An exposed phenylalanine among prolines, next to a strand surface that mixes hydrophobic and acidic side chains, poses a double problem: a binder must cover nonpolar groups while accommodating the polar atoms around them. This site belongs to a DUF317 domain-containing protein from Streptomyces, and the binder is a nanobody. All structures and binding effects described here are computed, not measured.

Target: MPAAEEIDGDVYVSPVYLAGSTYIGDPALRPLLDAGFTLVNDDLANAYLASPDQKIHAGWLPEGEDDCLWRITGHEQPFTPPRWLATFDHYTPVEVVAAFTTTLAEDQTHGSNASVHGRLGASKTEPLRPLAEAGWRVDHGPYLSVSQPPDRLALVTRVNGRLDHHQEISDQRSKWTVSGGASGYSSEWLGTFTTNTPTHLITATMNRLADPTPVARYKDHLPERNRGAARITPVKPPAPPRWTSSARRSPAPARPWPGR

Starting nanobody: QVQLQESGGGLVQAGGSLRLSCAASGYDFTLLAMGWYRQAPGKEREFVAAISVDGTTTYADSVKGRFTISRDNAKNTVYLQMNSLKPEDTAVYYCAAAAIVNGLITDYWGQGTQVTVSS

Co-folded model of the target and the binder:
């Protein structure tokens, strides 16, 4: 597996859907860069990545005009409208995004058509299977399938009926939604996938959601509503050395921001 | 608004060569991914070649080894060198570009230039 930028913190947080955003894009961008994606930045530090054949585009848009921090598209041919769209908002834990982008990068290194069209034999509801296997409740209604973990602090939905492709690609409707955060009137973060989003990419995202492996965060940066529900353990309390001040480690600057 | 103007099309005998040019304006050319498509009468438009901002190239199988895409950033121009031309290469050739506009990737197309390969 390619090395990703490490996220520093003083605590480990589980499950990942309660960990909140770090505003760090590198853990999700690095797998794509290692797979040979080209990088363009604008003057606002937004990042735009393209696969070598220009059929996959990924944007990390901290200065974008809408609520999407991440916009990822697959195209049947370069310079044509997207076949599929995946989005994640500004509050999405980057490890959730990285599950999607790492799997996408793996497809690219094998010269696979899978990143545009999906893998052969995949079930349309396959992404719900790892949730069910991890103990999430899965309810199939006539119009919507819904899955939640026992703590009910994440939600996955799938619209069972057909959606208009143009509405999906313009981000007006979504086949899949995934969200998380402590209970309230709205979730803390939201990701979306269109009908034609390859199901193995969605499945990788669901596997990460259901995976109890903790992630590093600074405790003071955790969403307040999540602290009571998340499992939080110290990473390693810094020893209070008599001869040195406390140190706080930051993630290393990402290599993929060369200027011109 | 990106504007694309193709040139260099014409009539050529089979086995011959032709070089198409596409001049781009209205955007920083160094940030454009560029490509070529073609459309023969009665057929769907088909991908020919693309070149990324860093110069990475991709070709359709039908033209690989015969066609070469290149870019000259100083002249804001992409080229398609077409060698060993065959009658089946006869088509209108379109220049394409992908630009980032308001955080979205937007595709632009030229008006096309006719290439006719006589047998």
């Amino acid at each position: 597996m390619p090395a990703a930028e490490e996220i520093d913190g003083d605590v480990y947080v589980s499950p990942v859907y309660l960990a909140g955003s770090t505003y760090i894009g590198d853990p999700a961008l690095r797998p794509l860069l290692d797979a040979g994606f080209t990088l363009v930045n604008d003057d606002l530090a937004n990042a735009y990545l393209a696969s070598p054949d220009q059929k996959i585009h990924a944007g990390w848009l901290p200065e974008g005009e809408d609520d999407c921090l991440w916009r990822i598209t697959g195209h049947e041919q370069p310079f044509t409208p997207p076949r599929w769209l995946a989005t994640f908002d500004h509050y999405t834990p980057v490890e959730v995004v990285a599950a999607f982008t790492t799997t996408l990068a793996e497809d690219q290194t094998h010269g696979s058509n899978a990143s545009v069209h999906g893998r052969l034999g995949a079930s349309k509801t396959e992404p719900l299977r790892p949730l069910a296997e991890a103990g999430w409740r899965v309810d199939h209604g006539p119009y919507l399938s819904v899955s939640q973990p026992p703590d009910r602090l994440a939600l996955v939905t799938r619209v069972n009926g057909r959606l208009d492709h143009h509405q999906e690609i313009s981000d007006q409707r979504s086949k899949w939604t995934v969200s998380g955060g402590a209970s309230g009137y709205s979730s803390e973060w939201l990701g979306t996938f269109t009908t034609n989003t390859p199901t193995h990419l969605i499945t990788a995202t669901m596997n990460r959601l259901a995976d109890p492996t903790p992630v590093a965060r600074y405790k003071d940066h955790l969403p307040e509503r999540n602290r009571g529900a998340a499992r939080i353990t110290p990473v390693k309390p810094p020893a209070p050395p008599r001869w040195t001040s406390s140190a706080r480690r930051s993630p290393a600057p990402a290599r993929p921001w060369p200027g011109r | 608004q990106v504007q694309l103007q193709e040139s260099g099309g014409g009539l050529v005998q089979a086995g011959g060569s032709l070089r198409l040019s596409c001049a781009a304006s209205g955007y920083d050319f160094t940030l454009l991914a560029m490509g070529w498509y073609r459309q023969a009468p009665g057929k769907e438009r088909e991908f020919v070649a693309a070149i990324s901002v860093d110069g990475t190239t991709t070709y359709a199988d039908s033209v690989k080894g015969r066609f070469t895409i290149s870019r000259d950033n100083a002249k804001n121009t992409v080229y398609l060198q077409m060698n060993s031309l065959k009658p089946e290469d006869t088509a209108v050739y379109y220049c394409a570009a992908a630009a980032i506009v308001n955080g979205l990737i937007t595709d632009y197309w030229g008006q096309g230039t006719q290439v006719t390969v006589s047998s």

Numbering is sequential along each chain and follows no antibody scheme. Initially, binder Ala33, Tyr37, Ala50, Ala96, Ala98, Asp107 and Trp109 surround target Phe79, while binder Ile100 rests on target Val40 and Tyr48. Each design is made from, and compared with, the best so far, called the incumbent.

When introduced into the starting binder, Thr30Ile is predicted to impair binding. Neither side chain at this CDR1 position touches the target consistently, so the contacts do not explain the loss.

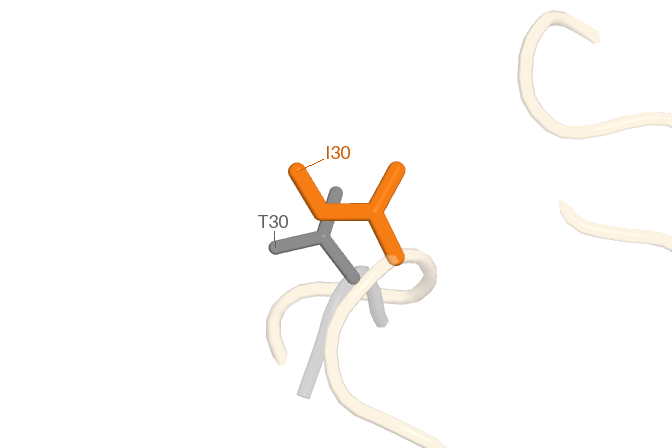
Thr30Ile, with the old side chain gray and the new one orange; target residues, blue in close-ups, are too distant to appear here. Dashes in these pictures mark polar contacts in a single prediction; the text follows the consensus of the predictions, so the two can differ.

Variant Asp107Asn behaves as an improved binder in the model and becomes the incumbent. The CDR3 aspartate lies against target Phe79 and hydrogen-bonds to the backbone of target Thr80; asparagine keeps the packing and bonds to the Phe79 backbone. A neutral amide, able to donate as well as accept hydrogen bonds, may suit this loop better than a carboxylate.

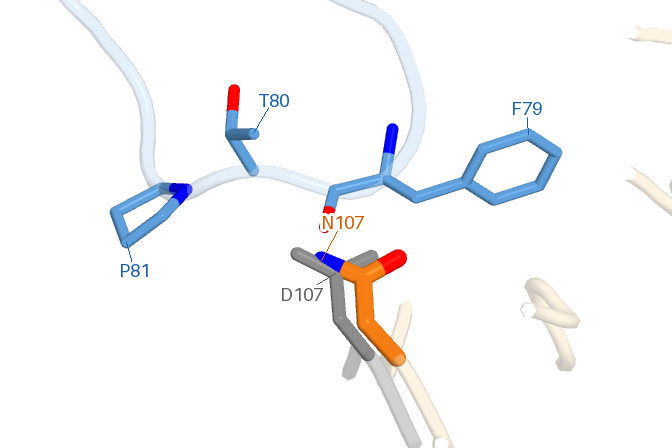
Asp107Asn beside target Phe79, Thr80 and Pro81.

The computed outcome of Ala50Tyr/Ile100Lys/Asn107Gln is a strongly destabilized complex. In the incumbent, binder Ala50 and Asn107 meet target Phe79, and binder Ile100 meets target Tyr48. The variant cannot be placed reliably, so crowding of Phe79 by the new tyrosine is only one possible cause.

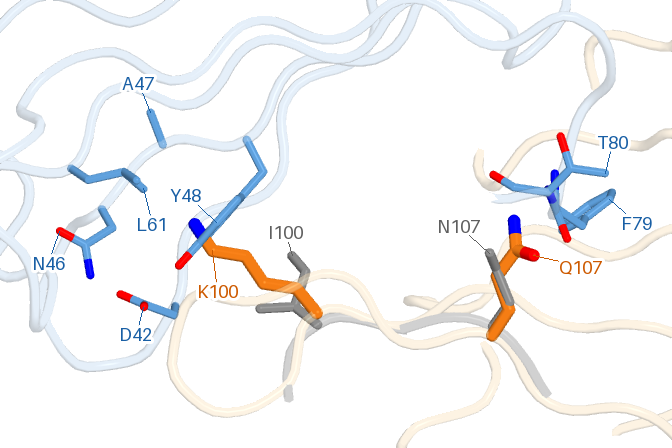
Asn107Gln and Ile100Lys laid onto the incumbent's pose, with target residues including Tyr48, Phe79 and Thr80.

When Met34Leu is applied, predicted binding stays about the same, and methionine is retained. Both CDR1 side chains only graze target Phe79, which presumably leaves this conservative replacement little to alter.

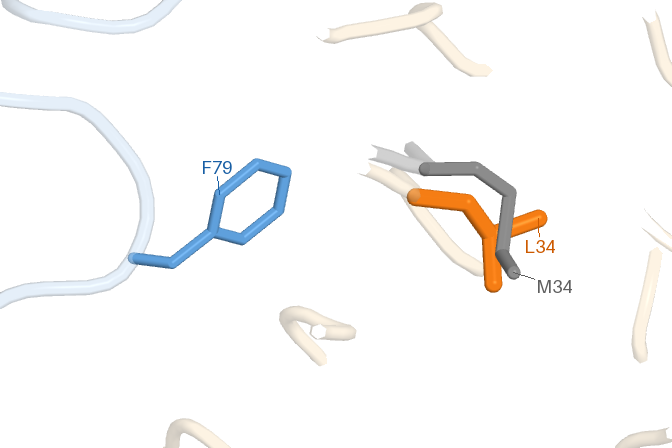
Met34Leu near target Phe79.

Modelled binding after Asn107Ile is worse than that of the incumbent. Isoleucine still lies against target Phe79, but the hydrogen bond to its backbone disappears. Nonpolar contact alone appears insufficient to replace the amide.

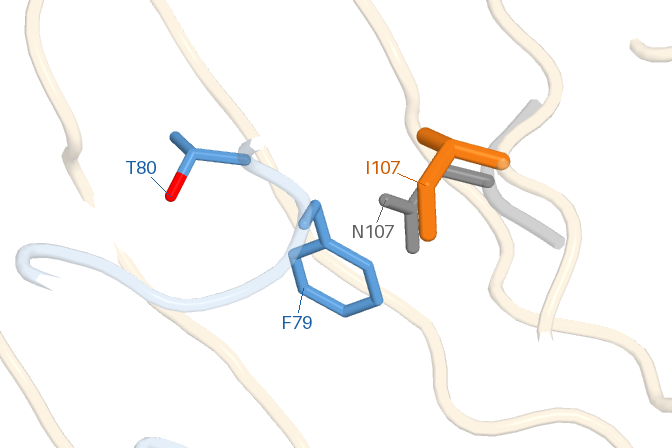
Asn107Ile with target Phe79 and Thr80.

Ser52Tyr/Ala96Val/Ile100Phe is expected to impair binding. In CDR2, Tyr52 makes fuller contact with target Gln54 than serine does, while in CDR3, Val96 and Phe100 keep their respective target partners, Phe79 and Tyr48. However, binder Thr56, Thr58 and Trp109 lose their packing against target Pro52, Asp53 and Phe79. The added bulk may shift the binder, although no single replacement can be blamed.

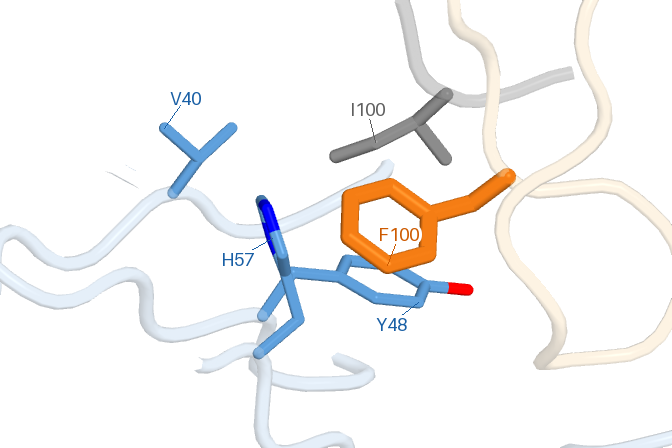
Ile100Phe with target Val40, Tyr48 and His57.

When introduced into the incumbent, Ile100Phe/Gly103Glu/Leu104Val/Asn107Met greatly impairs predicted binding. Within CDR3, Phe100 stays on target Tyr48, and Val104 gains a marginal contact with target Arg71. Binder Gly103 only brushes target Tyr48 and Leu61, whereas glutamate reaches target Leu61, Gly64 and Glu65, bonding to the Glu65 backbone but approaching the negatively charged target Asp66. Binder Met107 touches target Phe79 and Thr80 without asparagine's hydrogen bond. Charge repulsion and the lost bond plausibly outweigh the added contacts.

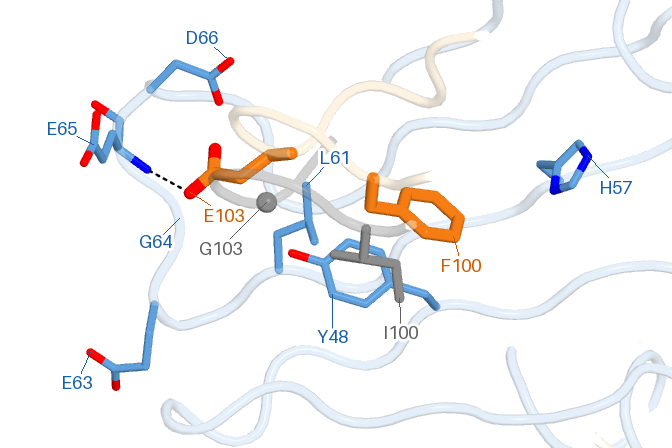
Gly103Glu and Ile100Phe with target residues including Tyr48, Leu61, Glu65 and Asp66.

Variant Asp54Asn/Ile100Val/Leu104Gln/Thr106Ile is predicted to be an improved binder, and all four replacements are carried forward. In CDR2, Asn54 keeps the contact with target Thr38. In CDR3, the smaller Val100 still reaches target Tyr48, Gln104 now skims target Arg71, and position 106 remains without a steady partner. Removing a negative charge near an acidic surface may help, but these nearly unchanged contacts do not identify the source of the gain.

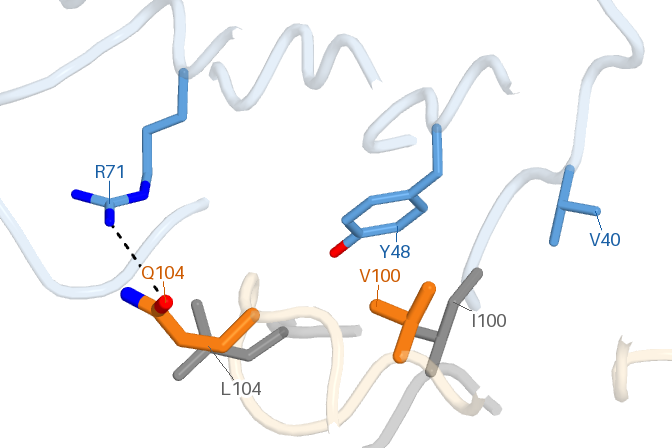
Ile100Val and Leu104Gln with target Val40, Tyr48 and Arg71.

The modelled outcome of Gly35Phe/Thr56Tyr/Thr58Tyr/Val100Trp is a much less stable complex. Beforehand, binder Gly35 lies at the edge of target Phe79, the two CDR2 threonines engage target Pro52 and Asp53, and binder Val100 meets target Tyr48. No dependable arrangement emerges for the variant. Four aromatic side chains may exceed the room available.

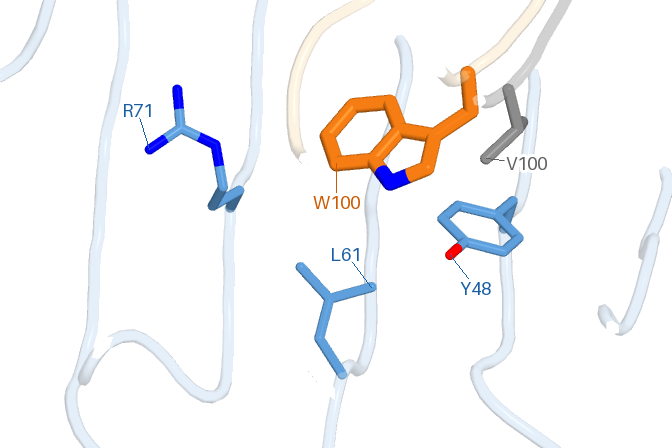
Val100Trp laid onto the incumbent's pose, with target Tyr48, Leu61 and Arg71.

When Thr30Ile/Leu32Ile/Thr58Asn is applied, binding is expected to strengthen, and this design becomes the incumbent. Two previously unengaged CDR1 positions now reach the target: Ile30 rests on target Val40 and Asp42, and Ile32 lightly touches target Val40, Tyr48, Ala50 and Gln54. Binder Asn58 keeps threonine's contact with target Asp53 but not its hydrogen bond to the target Pro52 backbone.

Elsewhere, binder Ala33 gains target Gln54 and binder Ile105 gains target Tyr48, while binder Val53 leaves target Val40. Because Thr30Ile alone is unfavorable in the starting binder, its new contacts seem to depend on other replacements, perhaps the nearby Leu32Ile.

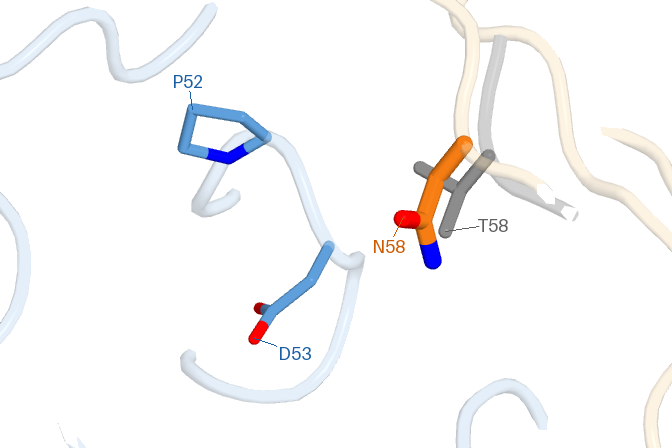
Thr58Asn beside target Pro52 and Asp53.

Computed binding after Thr57Pro/Asn58Thr/Val100Ile is on par with that of the incumbent, which is kept. Binder position 57 has no steady partner before or after, and positions 58 and 100 remain on target Asp53 and Tyr48, respectively. These contacts appear to tolerate side chains of similar size.

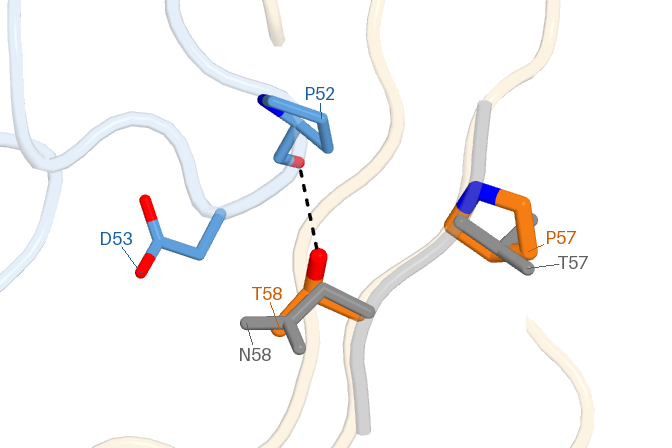
Asn58Thr and Thr57Pro with target Pro52 and Asp53.

Ile30Thr/Ile32Leu/Thr56Ile is predicted to impair binding severely. Both reverted CDR1 residues disengage, binder Ala33 and Ile105 lose target Gln54 and Tyr48, and binder Val53 returns to target Val40. In CDR2, Ile56 sits against target Pro52 as threonine does. This reversal of the earlier contact changes supports a role for the isoleucine pair, although a cost from Thr56Ile cannot be excluded.

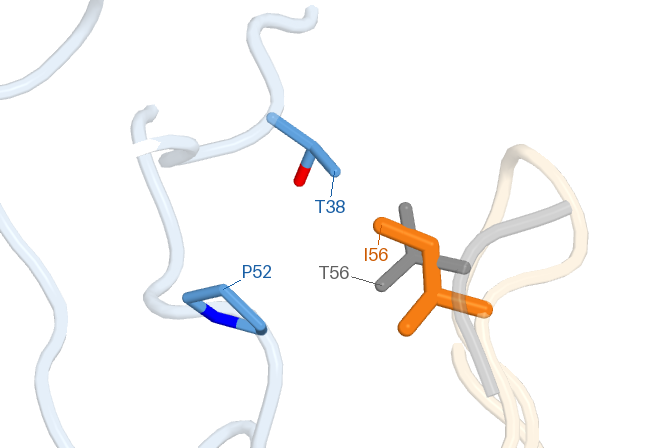
Thr56Ile with target Thr38 and Pro52.

When introduced into the incumbent, Leu31Ser/Ala33Phe/Ala50Glu/Ala97Val sharply weakens modelled binding. Binder Phe33 keeps target Gln54 and Phe79 and adds the target's Ala50. Binder Glu50 keeps target Phe79, adds target Pro78 and hydrogen-bonds to Gln54. Binder Ser31 loses a faint contact with target Val40, and binder position 97 remains peripheral to Phe79. Binder Ile32 and Val53 settle onto Val40, while binder Thr56 leaves target Pro52. A large ring and a charge beside Phe79 may cost more in crowding and lost hydration than the new contacts return.

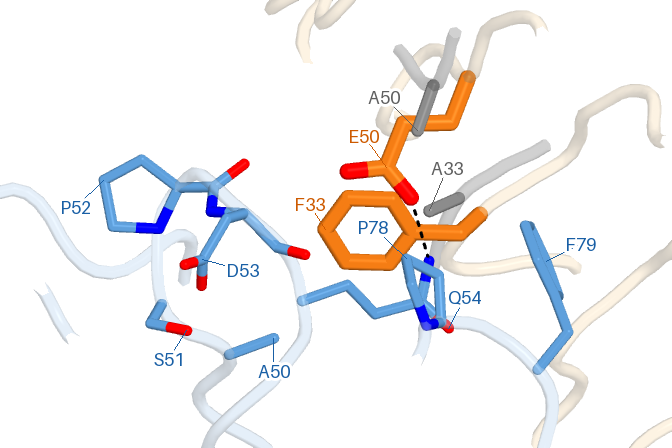
Ala33Phe and Ala50Glu with target residues including Ala50, Gln54, Pro78 and Phe79.

Variant Asn54Val behaves in the model as roughly equivalent to the incumbent and is not adopted. Either CDR2 side chain rests against target Thr38, suggesting that this contact does not require an amide.

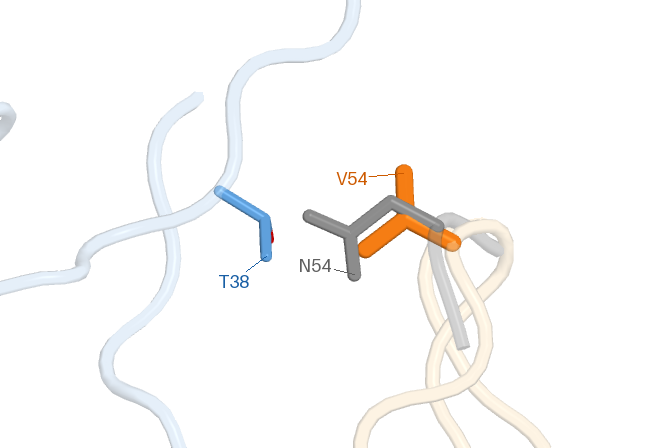
Asn54Val beside target Thr38.

The best design overall is Thr30Ile/Leu32Ile/Asp54Asn/Thr58Asn/Ile100Val/Leu104Gln/Thr106Ile/Asp107Asn. It is predicted to bind far better than the starting nanobody, and its interface is modelled with confidence.

Final nanobody: QVQLQESGGGLVQAGGSLRLSCAASGYDFILIAMGWYRQAPGKEREFVAAISVNGTTNYADSVKGRFTISRDNAKNTVYLQMNSLKPEDTAVYYCAAAAVVNGQIINYWGQGTQVTVSS

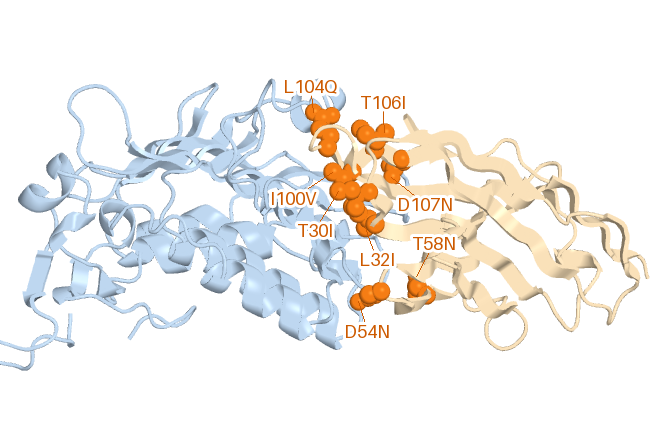
The final complex, with the target pale blue, the binder pale orange and side chains that differ from the start as orange spheres.

The predictions favor a binder that encloses target Phe79 with small residues, Ala33, Ala50, Ala96 and Ala98, together with Trp109, while framework Tyr37 and Phe47 hold target Pro78. The clearest individual preference is for asparagine at binder position 107, which in the final model both packs against Phe79 and hydrogen-bonds to the backbone of target Phe79 and Thr80.

Over target Val40, Asp42, Tyr48 and His57, the favored binder side chains are aliphatic: Ile30 together with Ile32, valine or isoleucine at 100, and Ile105. Modest neutral residues at binder positions 54, 56 and 58 cover target Thr38, Pro52 and Asp53. The predictions argue against giving up the hydrogen bond at binder position 107. On the weaker evidence of combined replacements, they also disfavor bulk or charge in the Phe79 pocket, aromatic residues or lysine at binder position 100, and an acidic side chain near target Asp66.